# Mutating an antibody Fv against an archaeal NFYB/HAP3 subunit

The target was an archaeal NFYB/HAP3 family transcription factor subunit: MAEIPIAAADRIIRNVTGLRVGVDAAAALVEVLEKKGSQLSIEAGKLSKHARRKTVKADDIKLAAERLGM

The starting Fv, with each chain numbered sequentially, was: VH: QVQLVQSGAEVKKTGSSVKVSCKASGYNFDYTFLHWVRQAPGQALEWMGHFIIIYDVTKYNDKFKGRVTLTVDRSMSTAYMELSSLRSEDTAMYYCKTTIKGGAYWGQGTMVTVSS VL: DIVMTQSPDSLAVSLGERATINCKSSQSLLDINGVINHLTWYQQKPGQPPKLLIYWGSRRASGVPDRFSGSGSGTDFTLTISSLQAEDVAVYYCQNDSLLSETFGQGTKVEIK

Predicted complex (target, then binder):
């Protein structure tokens, strides 16, 4: 089961493009977003732990994104 | 474009200290690591430590036994490496480097020569 | 700390022939989700700072010729130059680019035979 709702991905595509959105397009976007989100979250968790914290903060996500080229 | 510009060559006596600067431009300094790496003549690259700018956190290579101090001036986008109690074996080229967006960028190097 | 060991220490290869450099780490450099190997390859020519060749074990940096490739995963990595050119004479370093350690291998000098 995907963590990101397909409907949310549908709205993102529709709002940006103004086009009709196929179910397969929205599902494909969810897959891409979740894969990138997992990569970011793993890196951010390492950064939080490196800073001796048990909570992932916004700066961890931002720093992870920069390190991973996102 | 990403650019790291280091201060000029230094000649120092044993027992003294050296402070090398590294001025960054062309990217968001705050959301990066700033690393210091040295290379003695004819020798391998040796990691000295890093500074995680937004965290204000450092990690040092224990080999230097507390002789290295890394600092930054965020307003000037400049990092500093200070090596104290210099020895002749500290004669080396000192580099700053950063890693951003899947790339690695190095300063031009600062030659530090230590003599008695 | 993670120890990085390269082999060979030096290598002489004829122009147009394949050069192969190995790098081993004392601990796995692969992310927990099995996607990214935190292994970087650098090329360094005399009098110059190192130049990034390969990141994440296998991704070529921008502007790096196709003859350079990285392979391997976990603890065992290989840099291959498929057809050595005169301009490829340099020292090559692998580096652990993880938060746990940021150590370099001892370097491999590549020369024309």
């Amino acid at each position: 089961m995907a963590e990101i709702p397909i409907a949310a991905a549908d709205r993102i595509i529709r709002n940006v493009t103004g086009l009709r959105v196929g179910v397969d397009a929205a599902a494909a976007l969810v897959e891409v977003l979740e894969k990138k989100g997992s990569q970011l979250s793993i890196e951010a968790g390492k950064l939080s732990k490196h800073a001796r914290r048990k909570t992932v903060k916004a700066d961890d996500i931002k720093l992870a994104a920069e390190r991973l080229g996102m | 474009q990403v650019q790291l510009v280091q201060s000029g060559a230094e000649v120092k006596k044993t027992g003294s200290s050296v402070k090398v600067s590294c001025k960054a431009s062309g990217y968001n300094f705050d959301y990066t690591f700033l690393h210091w790496v040295r290379q003695a003549p004819g020798q391998a690259l040796e990691w000295m430590g890093h500074f995680i700018i937004i965290y204000d956190v450092t990690k040092y290579n224990d080999k230097f036994k507390g002789r290295v101090t890394l600092t930054v001036d965020r307003s000037m986008s400049t990092a500093y490496m200070e090596l104290s109690s210099l020895r002749s074996e500290d004669t080396a080229m000192y580099y700053c480097k950063t890693t951003i967006k899947g790339g690695a960028y190095w300063g031009q190097g600062t030659m530090v020569t230590v003599s008695s | 700390d993670i120890v990085m060991t390269q082999s060979p220490d030096s290598l002489a290869v004829s122009l147009g022939e394949r050069a192969t450099i190995n790098c081993k780490s004392s601990q796995s450099l692969l992310d927990i989700n099995g996607v990214i190997n935190h292994l970087t390859w650098y090329q360094q020519k005399p009098g110059q700072p190192p130049k990034l060749l390969i990141y994440w074990g296998s991704r070529r940096a921008s502007g790096v010729p196709d003859r350079f490739s990285g392979s391997g995963s976990g603890t065992d990595f290989t840099l291959t130059i498929s057809s050595l050119q005169a301009e490829d004479v340099a020292v090559y370093y692998c580096q652990n680019d993880s938060l746990l350690s940021e150590t370099f291998g001892q370097g491999t000098k590549v020369e024309i035979k």

Every structure and binding outcome described here was predicted by computer rather than measured.

## Heavy Tyr31 to Ala and heavy Ile54 to Thr

Heavy Tyr31 hydrogen-bonded to target Asp59 and lay against target Lys62 and Leu63, while heavy Ile54 grazed the same aspartate. With Ala and Thr in their places, computed binding went down, and the starting design remained the current lead. The mutant could not be placed reliably on the target. Losing the broad tyrosine ring was a plausible cause, though neither mutation was tested alone.

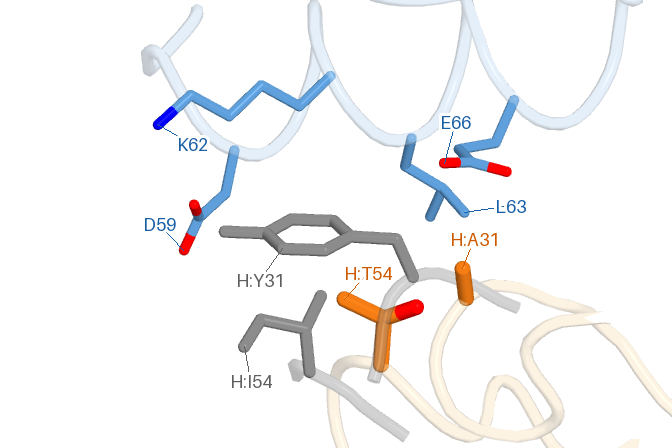
Heavy Tyr31 to Ala and Ile54 to Thr, with old side chains gray, new ones orange, and target Asp59, Lys62 and Leu63 blue. Each close-up shows one of several predicted models, with close polar atoms joined by dashes; the description keeps to bonds found in a majority of the models.

## Heavy Tyr31 to Thr and heavy Tyr55 to Lys

Heavy Tyr31, beside target Asp59, became Thr. Lys replaced heavy Tyr55, which covered target Leu47, Ala51 and Leu63 and hydrogen-bonded to target Asp60. Predicted binding was greatly reduced, and no dependable complex emerged. Removing both rings probably left the nonpolar surface around target Leu63 poorly covered.

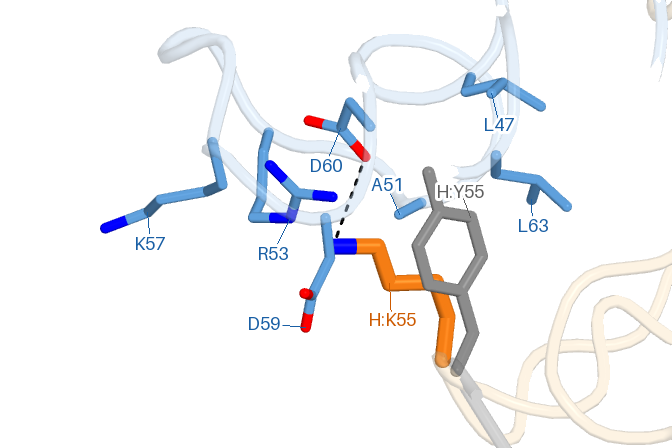
Heavy Tyr55 to Lys near target Leu47, Ala51, Asp60 and Leu63.

## Heavy Thr32 to Val and light Leu99 to Phe

Heavy Thr32 brushed target Leu63 and Glu66, and light Leu99 rested on target Lys46 and Leu47. Changing them to Val and Phe gave a poorer predicted binder. Its position on the target was uncertain, so contacts could not explain the decline.

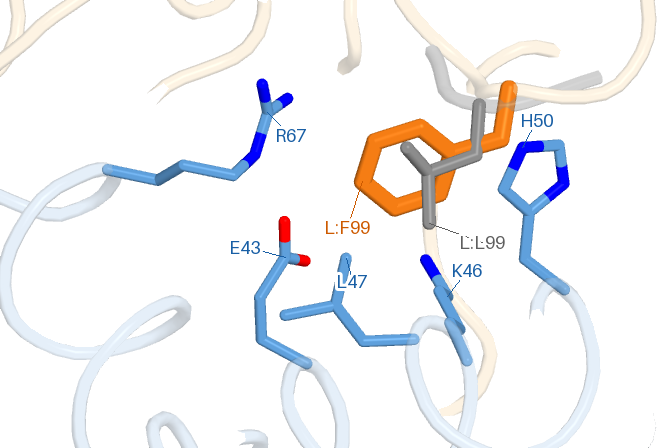
Light Leu99 to Phe near target Lys46, Leu47 and His50.

## Heavy Asp30 to Thr and heavy Gly102 to Leu

Thr replaced heavy Asp30, which had no consistent target contact, and Leu replaced heavy Gly102, which just reached target Arg67 and Gly69. The modelled interaction got stronger, and this mutant became the current lead. Heavy Thr30 still lacked a partner, but heavy Leu102 settled against target Leu68 and Gly69 at a helix end. Glycine has no side chain to bury, so added nonpolar contact was the likelier explanation, although removing the aspartate's charge may have contributed.

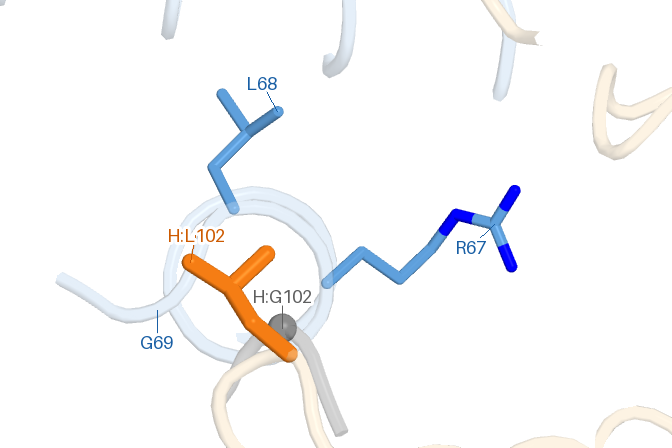
Heavy Gly102 to Leu beside target Arg67, Leu68 and Gly69.

## Heavy Ile100 to Lys

Heavy Ile100, in glancing contact with target Glu66, became Lys. Predicted binding was essentially unchanged, and Ile was kept. The lysine formed a salt bridge with that glutamate, while light Asp31, Asn33 and Ile36 lost contact with target Gln39. Pairing charges means stripping water from both, a cost that may have cancelled the benefit.

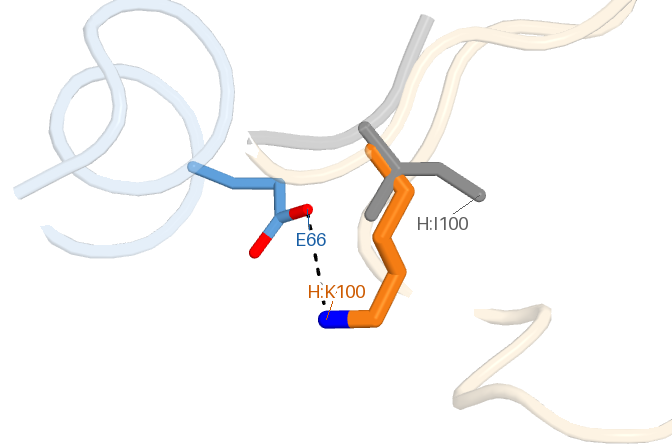
Heavy Ile100 to Lys beside target Glu66.

## Heavy Phe33 to Glu and heavy Leu102 to Pro

Heavy Phe33 pressed against target Leu47, Leu63 and Arg67, and heavy Leu102 against target Leu68 and Gly69. When they became Glu and Pro, computed binding went down. Heavy Glu33 made a salt bridge with target Arg67 but left the leucines, and heavy Pro102 had no lasting contact. The charge pair apparently could not repay the nonpolar packing lost at both sites.

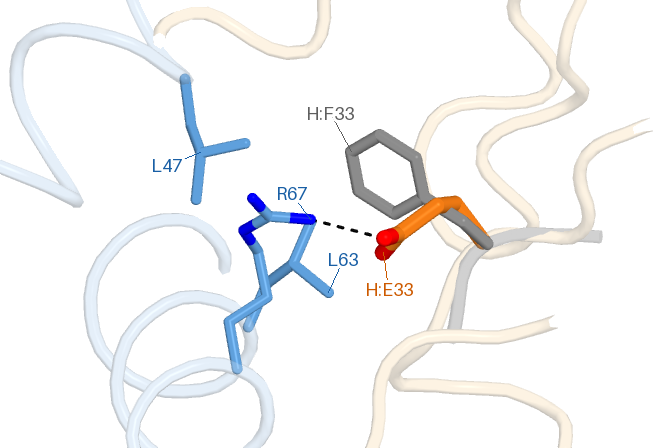
Heavy Phe33 to Glu among target Leu47, Leu63 and Arg67.

## Heavy Lys59 to His and heavy Lys101 to Thr

His replaced heavy Lys59, which leaned on target His50, and Thr replaced heavy Lys101, which had a backbone hydrogen bond to target Glu66. The modelled interaction got weaker. That bond survived, but heavy His59 only skimmed target His50, and heavy Ile52 lost contact with it. Looser packing around this histidine may have mattered.

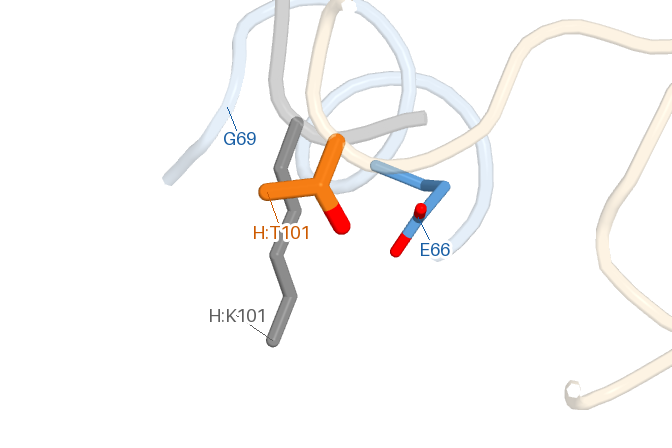
Heavy Lys101 to Thr near target Glu66 and Gly69.

## Heavy Ile54 to Lys and heavy Tyr55 to Phe

Heavy Ile54, which lay against target Asp59 in the current lead, became Lys. Heavy Tyr55 became Phe, removing the hydroxyl that bonded to target Asp60. Computed binding stayed about level, and neither mutation was kept. Heavy Lys54 formed a salt bridge with target Asp59, and heavy Phe55 still covered target Leu47 and Leu63. The ring may therefore matter more than its hydroxyl, unless the salt bridge masked a loss.

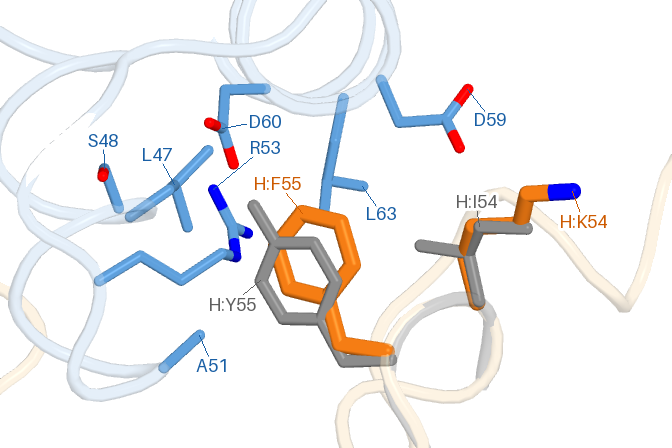
Heavy Tyr55 to Phe and Ile54 to Lys near target Leu47, Asp59, Asp60 and Leu63.

## Heavy Tyr55 to Lys and light Asn33 to Gln

Lys replaced heavy Tyr55 over target Leu47, Ala51 and Leu63. Gln replaced light Asn33, which hydrogen-bonded to target Gln39 and touched target Ile42. This mutant was a much poorer predicted binder, with no trustworthy placement. Both mutants carrying heavy Lys55 had fallen sharply, suggesting that a flexible, charged chain suited this patch badly despite the nearby aspartates.

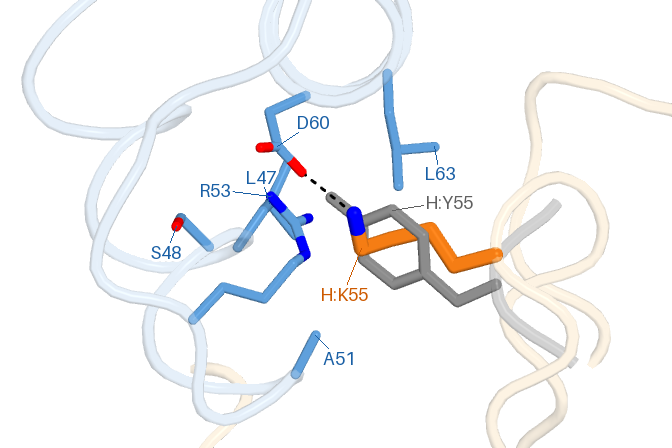
Heavy Tyr55 to Lys beside target Leu47, Ala51, Asp60 and Leu63.

## Heavy Phe33 to Arg and light Leu100 to Phe

Heavy Phe33, seated on target Leu47, Leu63 and Arg67, became Arg, while light Leu100, at the edge of target His50, became Phe. Computed binding went down steeply, leaving no reliable structure to inspect. A positive charge among leucines and next to target Arg67 was a reasonable suspect, but the light-chain mutation could have contributed.

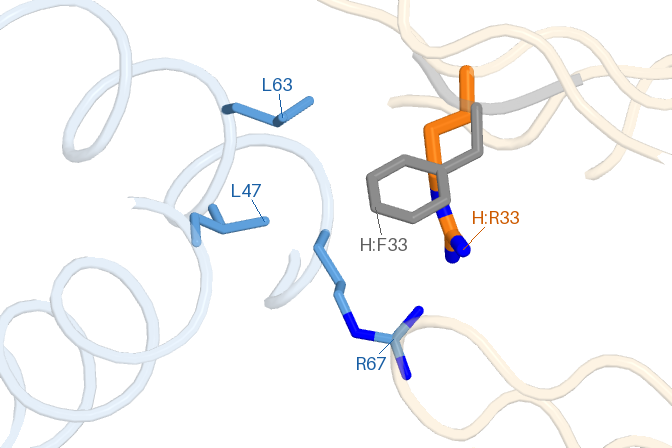
Heavy Phe33 to Arg among target Leu47, Leu63 and Arg67.

## Heavy Thr32 to Phe and heavy Lys101 to Tyr

Phe replaced heavy Thr32, which grazed target Leu63, and Tyr replaced heavy Lys101, the backbone hydrogen-bond partner of target Glu66. The modelled interaction got far weaker. The binding geometry was unresolved, so crowding by the bulky rings was only a guess.

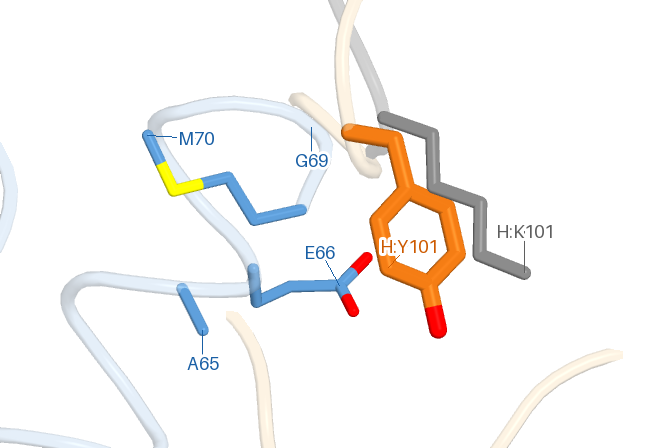
Heavy Lys101 to Tyr near target Ala65, Glu66, Gly69 and Met70, with the mutant overlaid on the earlier design's pose.

## Light Trp56 to Leu

Light Trp56, which lay against target Leu68, became Leu. Predicted binding was reduced. The smaller side chain hardly reached that leucine, although light Ile36 picked up contact with it. As a single mutation, this showed a preference for Trp over Leu, probably owing to its reach and broad face.

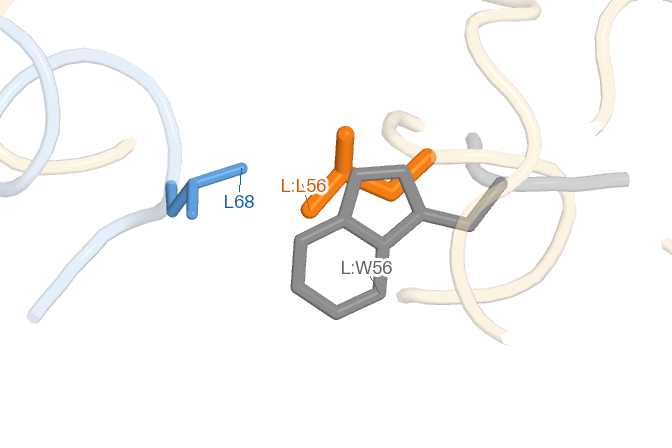
Light Trp56 to Leu beside target Leu68.

## Light Gly34 to Leu

Light Gly34, which had no regular contact with the target, became Leu. Computed binding went up, making this mutant the current lead. Light Leu34 nestled against target Gln39 and Ile42. Meanwhile, light Ile32 left target Ile42, and light Asp31 and Asn33 lost their hydrogen bonds to target Gln39. The new packing seemingly outweighed those losses.

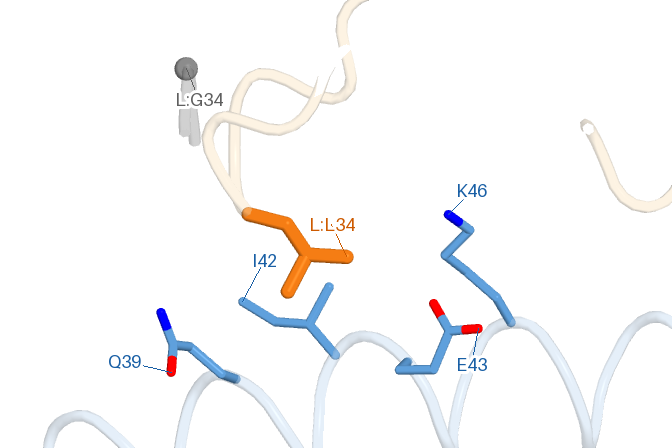
Light Gly34 to Leu near target Gln39, Ile42 and Glu43, with the old binder overlaid on the new pose.

## Heavy Phe33 to Trp and heavy Leu102 to Asn

Trp replaced heavy Phe33 on target Leu47, Leu63 and Arg67, and Asn replaced heavy Leu102 on target Leu68 and Gly69. The result was a far poorer predicted binder. Heavy Trp33 lost target Leu63, heavy Asn102 found no stable partner, and heavy Lys101 lost its backbone hydrogen bond. An ill-fitting ring, a polar replacement for leucine, or both could have been responsible.

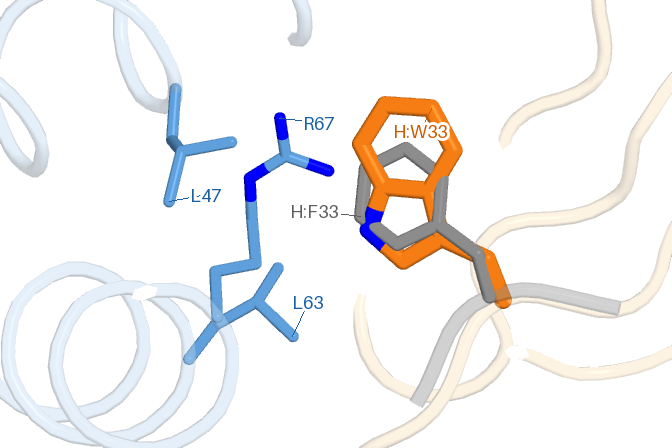
Heavy Phe33 to Trp among target Leu47, Leu63 and Arg67.

## Heavy Val57 to Leu and heavy Ile100 to Val

Heavy Val57 had no persistent target contact, and heavy Ile100 brushed target Glu66. With Leu and Val respectively, predicted binding was improved, and both mutations entered the current lead. Heavy Leu57 reached target Ala51, while heavy Val100 stayed peripheral. The longer side chain at heavy position 57 was the more visible explanation, but it was never tested alone.

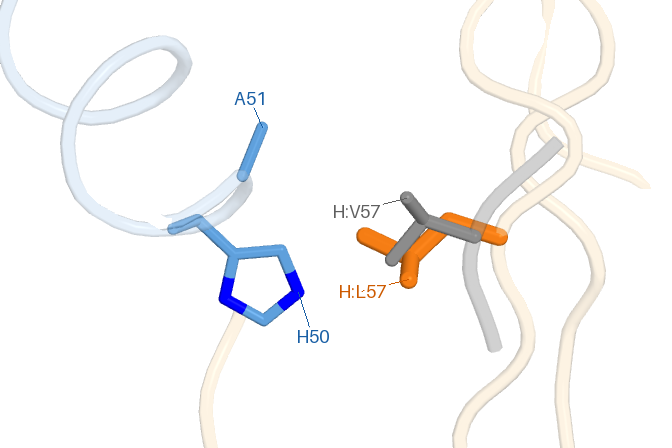
Heavy Val57 to Leu beside target His50 and Ala51.

## What the predictions favored

The best design carried heavy Asp30 to Thr, Val57 to Leu, Ile100 to Val and Gly102 to Leu, plus light Gly34 to Leu. It was a far better predicted binder than the start, with moderate confidence in its modelled interface.

Its sequence was: VH: QVQLVQSGAEVKKTGSSVKVSCKASGYNFTYTFLHWVRQAPGQALEWMGHFIIIYDLTKYNDKFKGRVTLTVDRSMSTAYMELSSLRSEDTAMYYCKTTVKLGAYWGQGTMVTVSS VL: DIVMTQSPDSLAVSLGERATINCKSSQSLLDINLVINHLTWYQQKPGQPPKLLIYWGSRRASGVPDRFSGSGSGTDFTLTISSLQAEDVAVYYCQNDSLLSETFGQGTKVEIK

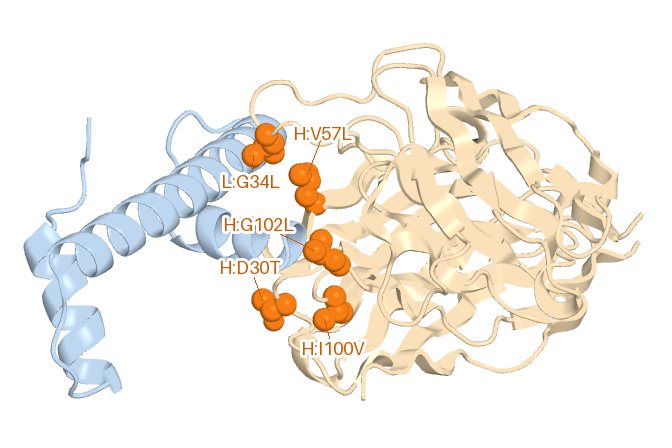
The final complex, with the target pale blue, the binder pale orange and mutated side chains as orange spheres.

The predictions favored keeping heavy Tyr31, Phe33 and Tyr55 as an aromatic cluster around target Leu63, with the tyrosines hydrogen-bonding to target Asp59 and Asp60. Light Trp56 supplied a large ring for target Leu68, and light Leu99 a nonpolar partner for target Leu47. The best design also paired acidic light Asp31 with target Lys46 and kept heavy Lys101's backbone bond to target Glu66.

Around that core, every improvement included a leucine replacing a smaller residue with little or no contact: heavy Leu102 at target Leu68, light Leu34 at target Ile42, and heavy Leu57 at target Ala51. Mutants with new salt bridges brought no net gain. The predictions argued against shrinking light Trp56 and, from paired mutations only, against small residues at heavy 31, charge or Trp at heavy 33, Lys at heavy 55, and Pro or Asn at heavy 102.